# Fitting a two-helix binder to a VRR-NUC domain

How do you cover a greasy surface while satisfying the charges around it? That is the problem posed by this site on a VRR-NUC domain-containing protein from Acetobacteraceae, where aromatic and aliphatic side chains lie among arginines and exposed backbone. Our binder has 63 residues and meets it with two helices.

Target sequence: MNEAQIQAEIMLRVGSLHGVRLFRNSVGEGWVGRTIRHEGSRLLLEHPRRVTFGWCPGSSDLLGYRSREITPDMVGQTVAQLVAIEVKGPRGRATMEQARFIEVVRRHGATAGVARSVDEALATLGLVQA

Starting binder: SVEYSFDFEAAGQDEDENSGIFELAAQIAEAAAENEGLTDEEEKKLFRSLMILMLGVKKELNQ

Predicted complex (target, then binder):
């Protein structure tokens, strides 16, 4: 199973769990403006402005939320916790940039990690197989 | 449906440079509200919290 297939399986099986939703995060940029001319692989724009896609460089492939119940002193409260999952194939390793993103987002209160399987994605969320 | 807004100027941020963050925060807030039955007010609060979190993370990573 390649990285794209693993990502799709995690979205299907984990992203459909009660209190969990996941979305693909594709980092990039584009340009918007009034089209003057479109010639094959080239586009001429008037008043172009740059727009961004995704969160930021190194940010994880899958983003979303999970709900969590809070400690006994907050009994009955539920909070949404941000989720970031970096998906890798069987032999893939997180880059330094990706590992740094995971570390930083966790310090801001998210749950985040690398997953090579559905089981590893569940483990990132602190969930166990029923 | 809820209409999302964020004061980028007050946050010292450029809207166009963070359009990806805006769309992600909106997408997450909408999904959470739909799945958890949040009120419009709760949804807007979640959206703003996500914006602050995601902008803060991006800023830290650029340092």
């Amino acid at each position: 199973m390649n990285e794209a297939q693993i990502q799709a399986e995690i979205m299907l099986r984990v992203g459909s769990l009660h209190g969990v939703r996941l979305f693909r995060n594709s980092v990039g940029e584009g340009w918007v403006g009034r089209t003057i001319r479109h010639e094959g692989s080239r586009l001429l724009l008037e008043h172009p402005r740059r727009v961004t896609f995704g969160w930021c460089p190194g940010s994880s492939d899958l983003l979303g939320y999970r709900s969590r119940e809070i400690t006994p002193d907050m009994v009955g409260q539920t909070v949404a916790q941000l989720v970031a999952i970096e998906v890798k194939g069987p032999r893939g390793r997180a880059t330094m940039e990706q590992a740094r993103f995971i570390e930083v987002v966790r310090r801001h209160g998210a749950t985040a990690g690398v997953a090579r399987s559905v089981d590893e994605a569940l483990a990132t969320l602190g969930l166990v197989q029923a | 449906s809820v209409e999302y807004s964020f004061d980028f100027e007050a946050a010292g941020q450029d809207e166009d440079e963070n359009s990806g963050i805006f769309e992600l925060a909106a997408q997450i807030a909408e999904a959470a509200a739909e799945n958890e039955g949040l009120t419009d007010e709760e949804e807007k609060k979640l959206f703003r919290s996500l914006m602050i979190l995601m902008l803060g993370v991006k800023k830290e990573l650029n340092q």

All structures here are computed, so every effect on binding is a prediction rather than a measurement. Each round tests one or more swaps against the working design, the best binder so far, which changes only when a swap is kept.

## Helix 2 and the target's helical patch

Problem: The binder's Glu60 packs on the target's Val104, forms a salt bridge with Arg107 and hydrogen-bonds to His108. Is predicted binding up, down or flat after Glu60Ile?

Solution: Down, sharply, with no reliable pose. Isoleucine can make neither polar interaction, which probably costs more than its greasy surface repays.

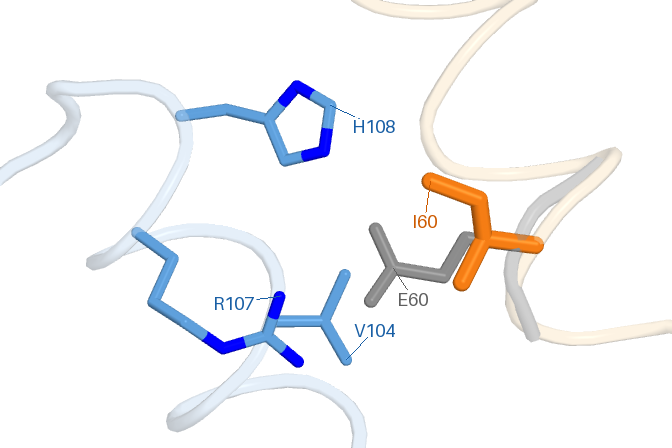
Glu60Ile overlaid on the earlier pose near target Val104, Arg107 and His108, with the old side chain gray, the new one orange and target residues blue. These views use one predicted model apiece and draw its polar contacts as dashes; a bond that most other predictions lack is treated as absent in the text.

Problem: The binder's Leu53 rests on target Trp55 and His108, beside Glu60's contacts. What is the predicted effect of Leu53Arg+Glu60Trp?

Solution: Strongly negative, and the model cannot place the binder with confidence. Losing the salt bridge is a plausible cause, but either swap could be responsible.

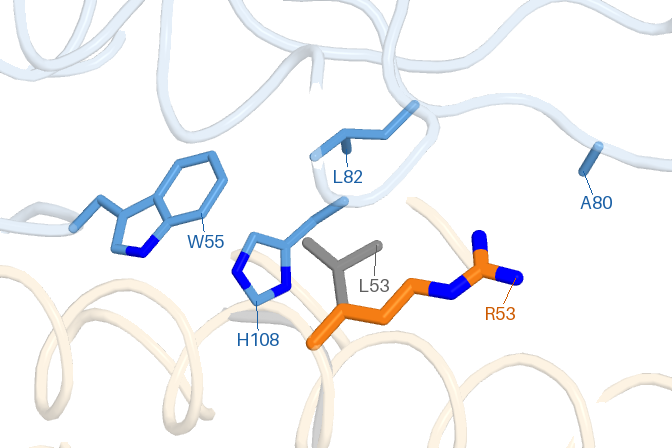
Leu53Arg overlaid on the earlier pose near target Trp55, Leu82 and His108.

Problem: The binder's Gly56 just grazes target His108. Is the modelled complex weaker or stronger with Gly56His?

Solution: Weaker, with an uncertain pose. A ring may not fit where there was only a hydrogen.

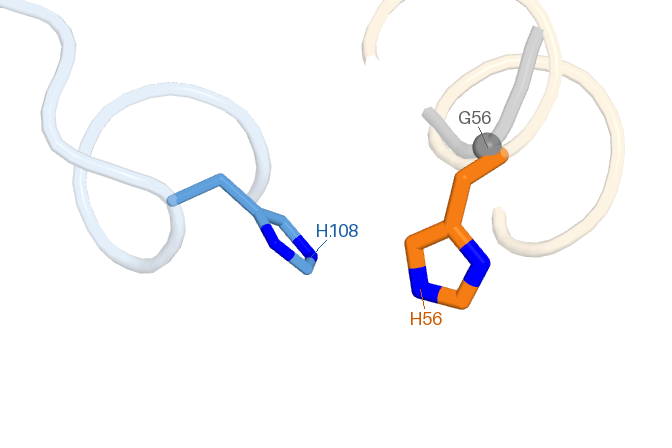
Gly56His beside target His108.

## The polar edges

Problem: On helix 1, the binder's Asp16 packs on target Arg49 and forms a salt bridge with it. Does Asp16Tyr loosen or tighten the predicted grip?

Solution: Neither, and the swap is set aside. Tyrosine lies against target Val32, Arg49 and Val51, so new packing seems to offset the lost charge pair.

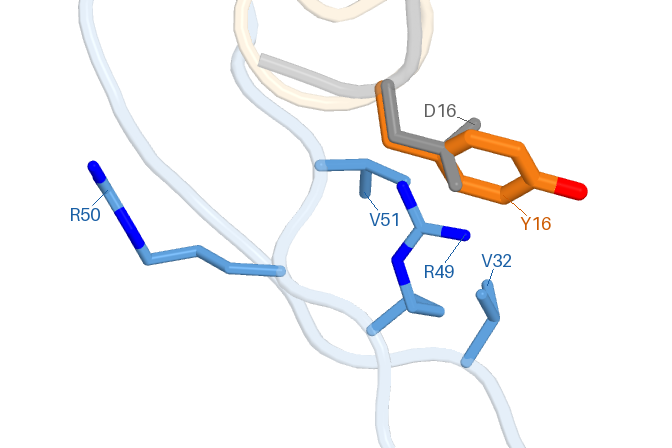
Asp16Tyr among target Val32, Arg49 and Val51.

Problem: The binder's Gln27 leans on target Phe23, while Glu60 pairs with target Arg107. Up, down or flat for predicted binding after Gln27Asn+Glu60Arg?

Solution: Far down, without a dependable pose. Arginine would face another positive charge, and the shorter asparagine may fall short of the ring. Their effects cannot be separated here.

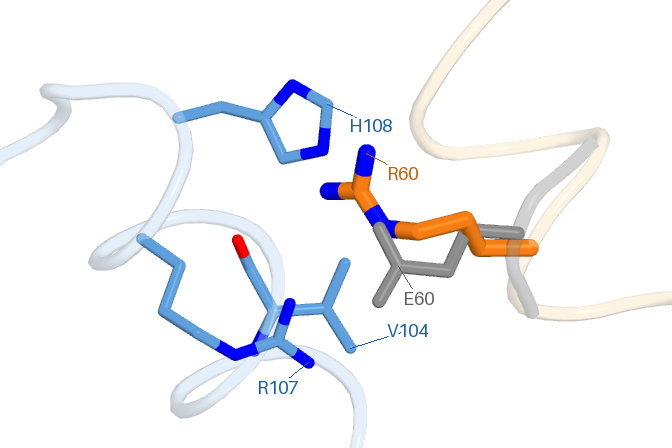
Glu60Arg overlaid on the earlier pose near target Val104, Arg107 and His108.

Problem: Back to the binder's Leu53, which packs on target Trp55 and His108. What does Leu53Lys do to computed binding?

Solution: The effect is strongly positive, and Lys53 joins the working design. It only brushes target Leu82 and His108, so the contacts do not explain the gain. A flexible chain with a polar tip may suit this spot, though the earlier arginine, tested only alongside another swap, cannot confirm that.

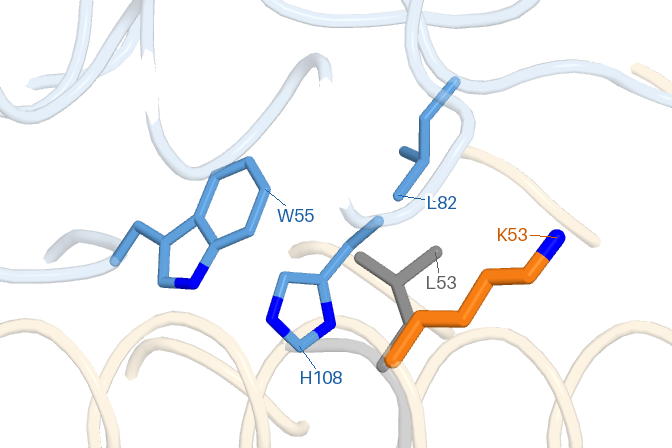
Leu53Lys near target Trp55, Leu82 and His108.

## Helix 1 along the target's strands

Problem: The binder's Ile28 sits on target Phe23, Gly64 and Tyr65. Is binding predicted to be weaker or stronger with Ile28Leu?

Solution: Much weaker. Leucine keeps Phe23 and Gly64 but trades Tyr65 for Leu82. Binder Asn35 loses its hydrogen bond to target Arg21, and binder Glu36 and Leu46 lose packing. New polar links, from binder Glu34 to target Arg21 and Glu36 to target Ser67, evidently do not compensate. Moving one branch seems to shift the whole fit.

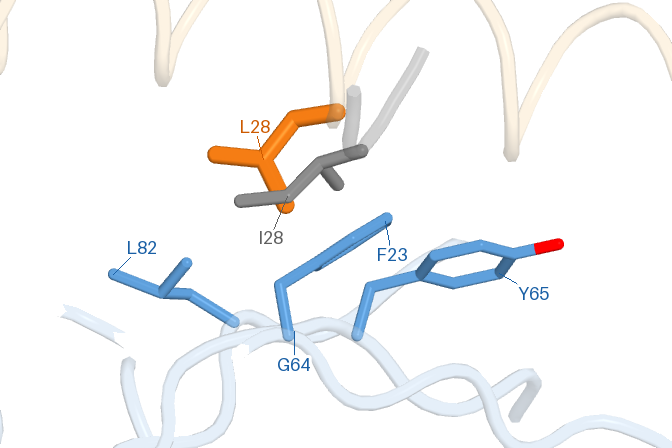
Ile28Leu among target Phe23, Gly64, Tyr65 and Leu82.

Problem: The binder's Ala31 packs on target Arg21 and Phe23, and its Glu36 packs on and hydrogen-bonds to target Tyr65. Would Ala31Val+Glu36Arg weaken or strengthen the modelled hold?

Solution: Weaken it greatly, leaving no clear pose. Valine may crowd a close contact and arginine may disrupt the hydrogen bond, but neither is tested alone.

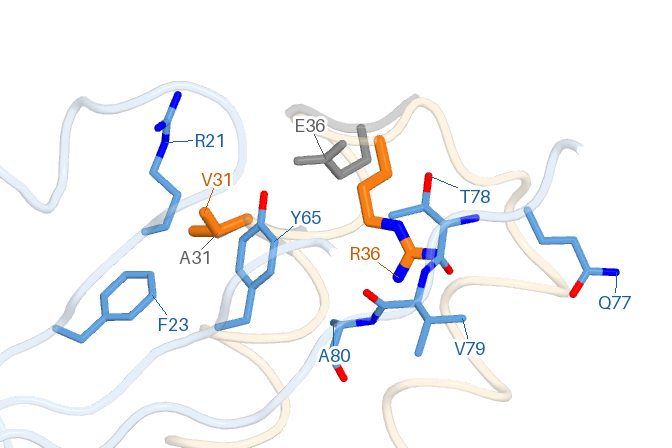
Ala31Val+Glu36Arg overlaid on the earlier pose near target Arg21, Phe23 and Tyr65.

Problem: Take the binder's Ile28 again, on target Phe23, Gly64 and Tyr65. Does Ile28Phe send predicted binding up, down or nowhere?

Solution: Steeply down. The ring keeps Phe23 and Gly64, but binder Glu36 parts from target Tyr65 and binder Leu46 from target Ala80. As with leucine, a different shape appears to unsettle the neighbors.

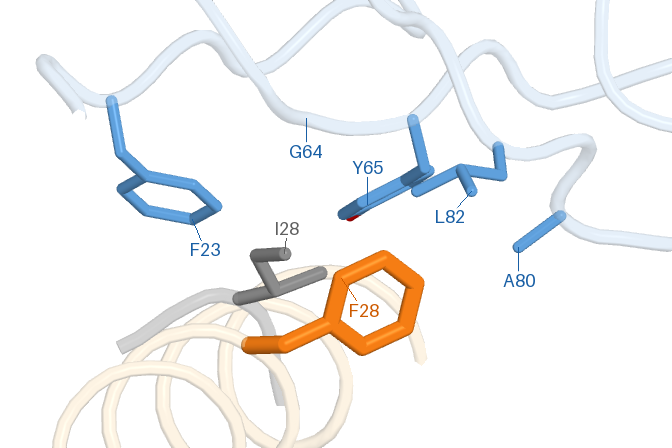
Ile28Phe near target Phe23, Gly64, Tyr65 and Ala80.

Problem: The binder's Ser19 hydrogen-bonds to target Thr52, while its Lys45 has no lasting target contact. What is the expected effect of Ser19Ala+Lys45Glu on binding?

Solution: Positive, and both swaps are kept. Ala19 only skims target Val51 and Thr52, and Glu45 stays clear. Binder Lys53 now packs on target His108, while binder Glu17 loses its salt bridge to target Arg50. Alanine's helix preference or a more negative charge near an arginine-rich site could help, but the contacts single out neither.

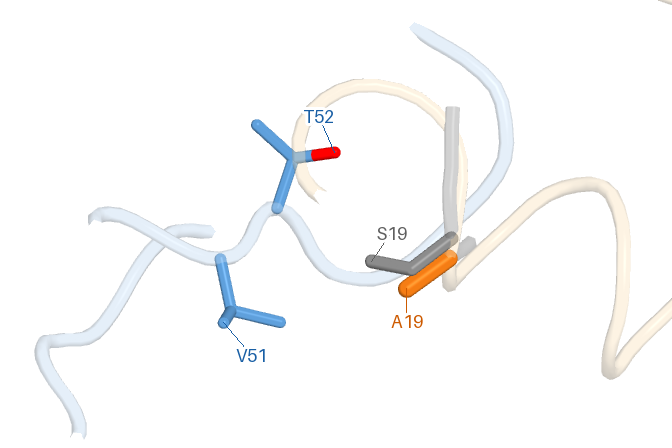
Ser19Ala beside target Val51 and Thr52.

Problem: The binder's Glu36 packs on target Tyr65 and hydrogen-bonds to it. Weaker or stronger in the model with Glu36Gln?

Solution: Far weaker. Glutamine turns to target Ser67 and Thr78. Binder Ile28 and Ala31 pick up Tyr65, but binder Glu17 and Asn35 each lose a hydrogen bond and Leu46 leaves target Ala80. A carboxylate is a stronger acceptor than an amide, and probably holds this end in position.

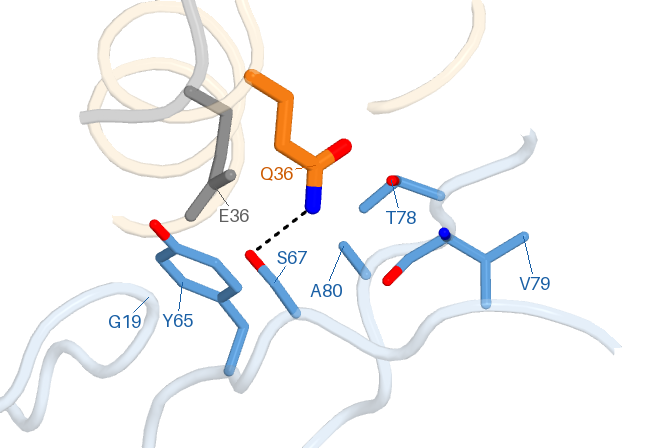
Glu36Gln near target Tyr65, Ser67 and Thr78.

Problem: The binder's Leu24 nestles against target Gly54, Trp55 and Leu63. Does Leu24Gly relax or firm up the predicted grip?

Solution: It relaxes it severely, and no convincing pose remains. Glycine likely leaves a cavity in the hydrophobic center and destabilizes the helix too.

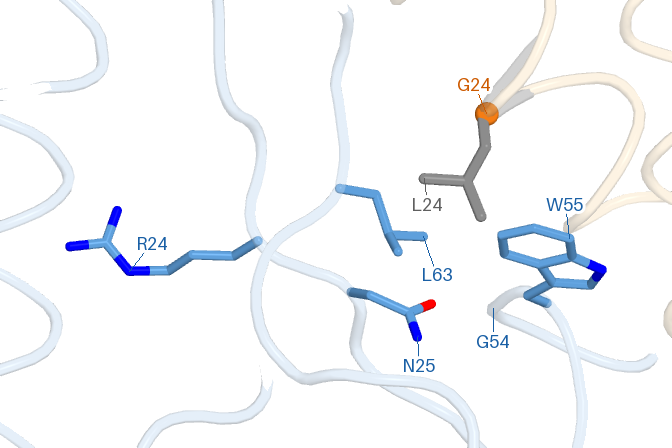
Leu24Gly overlaid on the earlier pose near target Gly54, Trp55 and Leu63.

## The loop and helix 2 near Ala80 and Leu82 of the target

Problem: Leu38, in the binder's loop, makes no consistent target contact. Up, down or flat for computed binding after Leu38Tyr?

Solution: Up, so Tyr38 is carried forward. It lightly touches target Val79 and Ala80, and the distant salt bridge between binder Glu17 and target Arg50 returns. The ring may steady the loop, though such slight contact is an incomplete explanation.

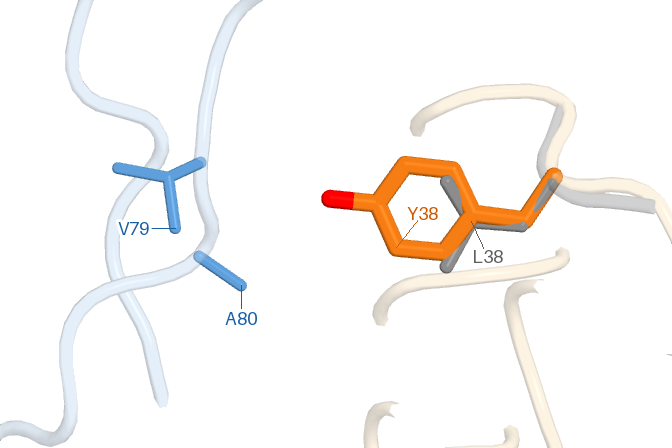
Leu38Tyr beside target Val79 and Ala80.

Problem: The binder's Leu50 packs on target Leu82 in the working design. How does Leu50Ala affect predicted binding?

Solution: Very negatively. Alanine makes no steady contact, and binder Glu17 loses its links to target Arg50 and Thr52. The leucine pair probably helps seat the whole binder.

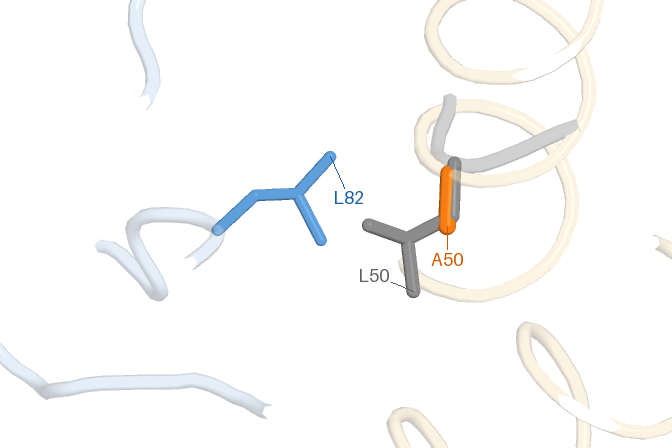
Leu50Ala opposite target Leu82.

Problem: The binder's Leu46 rests on target Ala80. Should we expect weaker or stronger binding with Leu46Tyr?

Solution: Much weaker, with no trustworthy pose. Tyrosine is likely too bulky for this space.

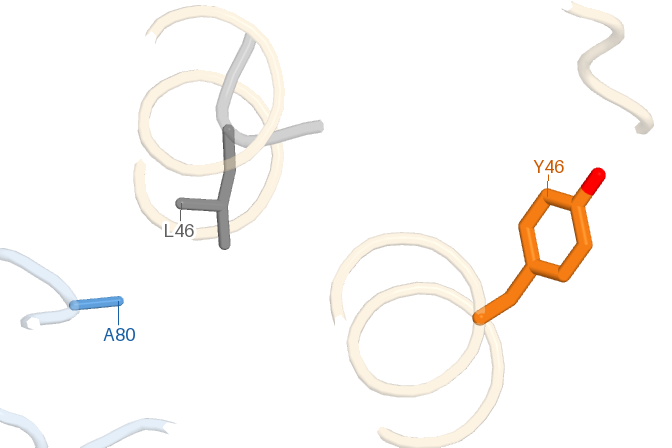
Leu46Tyr overlaid on the earlier pose beside target Ala80.

## Around the target's central aromatics

Problem: The binder's Gly20 forms a backbone-to-backbone hydrogen bond with target Thr52. Would Gly20Met loosen or tighten the modelled hold?

Solution: Loosen it drastically, and the placement becomes uncertain. Methionine has the same backbone groups, but its side chain probably prevents the close approach they need.

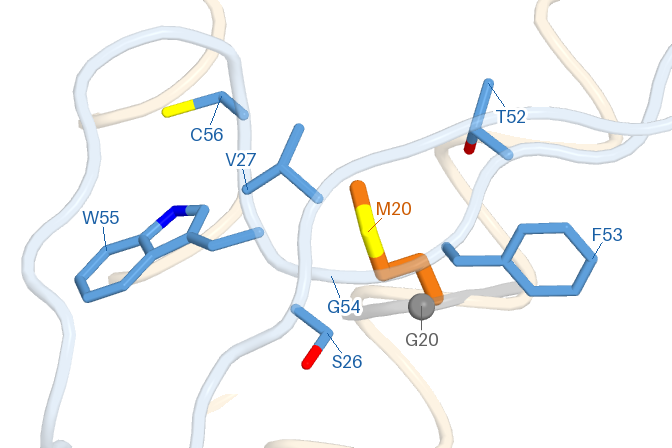
Gly20Met overlaid on the earlier pose near target Thr52, Phe53, Gly54 and Trp55.

Problem: The binder's Leu61 packs on target Arg100, Phe101 and Val104, and its backbone hydrogen-bonds to Arg100. Is predicted binding up, down or flat with Leu61Ile?

Solution: Down a long way, with no settled pose. Isoleucine branches closer to the backbone, which may spoil both the packing and the helix end.

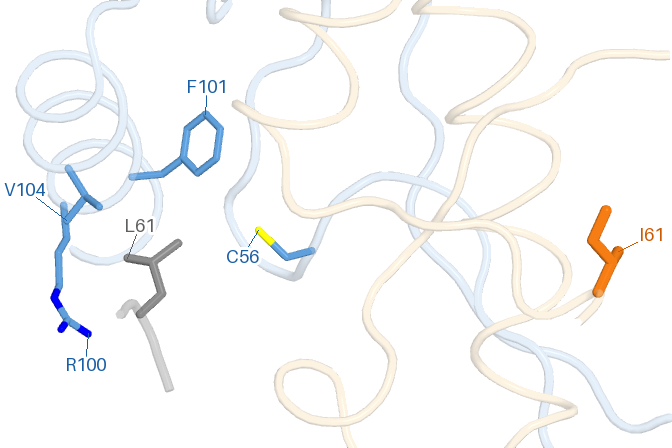
Leu61Ile overlaid on the earlier pose near target Arg100, Phe101 and Val104.

Problem: The binder's Ile28 now packs on target Phe23 and Gly64. What is the computed effect of Ile28Thr?

Solution: Heavily negative, and the model finds no secure placement. Threonine keeps the branching but is smaller and polar. Together with leucine and phenylalanine, it suggests that both shape and hydrophobicity matter here.

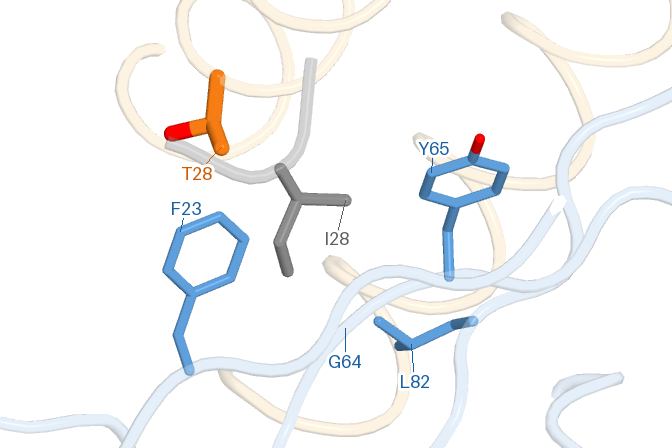
Ile28Thr overlaid on the earlier pose near target Phe23 and Gly64.

Problem: The binder's Met54 packs on target Trp55 and hydrogen-bonds to it through its backbone. Weaker or stronger, as predicted, with Met54Phe?

Solution: Far weaker. Phenylalanine keeps both interactions and adds target Leu82, but binder Leu50 loses Leu82, Leu46 loses target Ala80, and Glu17 loses its bond to target Thr52. The rigid ring seems to gain its contact by displacing others.

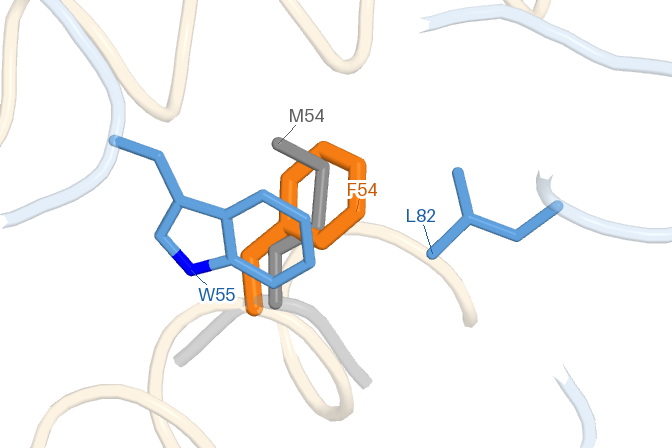
Met54Phe near target Trp55 and Leu82.

## What the target wants

The best design carries Ser19Ala+Leu38Tyr+Lys45Glu+Leu53Lys. It is predicted to bind far better than the start, with a confidently modelled interface in which binder Lys53 hydrogen-bonds to the backbone of target His108.

Final binder: SVEYSFDFEAAGQDEDENAGIFELAAQIAEAAAENEGYTDEEEKELFRSLMIKMLGVKKELNQ

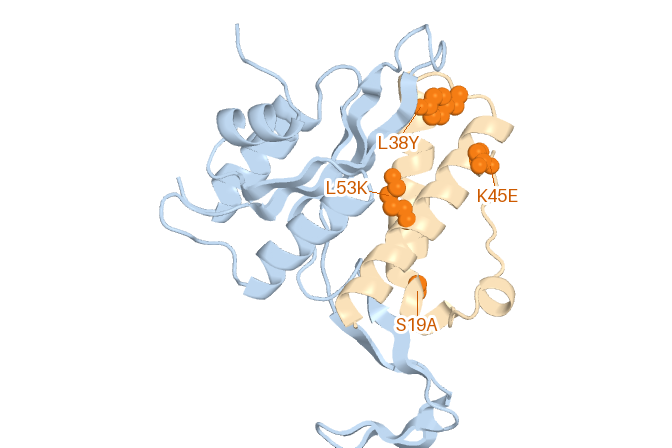
The final complex, with the target pale blue, the binder pale orange and the changed side chains as orange spheres.

The predictions favor a precisely shaped hydrophobic core: binder Leu24 and Met54 on target Trp55, Ile28 on target Phe23, Leu46 and Leu50 on target Ala80 and Leu82, and Leu61 on target Phe101 and Val104. Binder Val57 also packs broadly there, though it goes untested.

Around that core, they favor glycine at binder positions 20 and 56, and glutamate at 36 and 60, facing target Tyr65 and Arg107. Binder position 16 accepts aspartate or tyrosine. The gains come where contact is light: lysine at 53, tyrosine at 38, and Ala19 with Glu45 as a pair.

The models argue against adding bulk where the chains approach closely, hollowing out the core, or neutralizing Glu36 or Glu60. Even exchanging leucine and isoleucine in the core can be costly, and a new contact is worth little if it unseats its neighbors.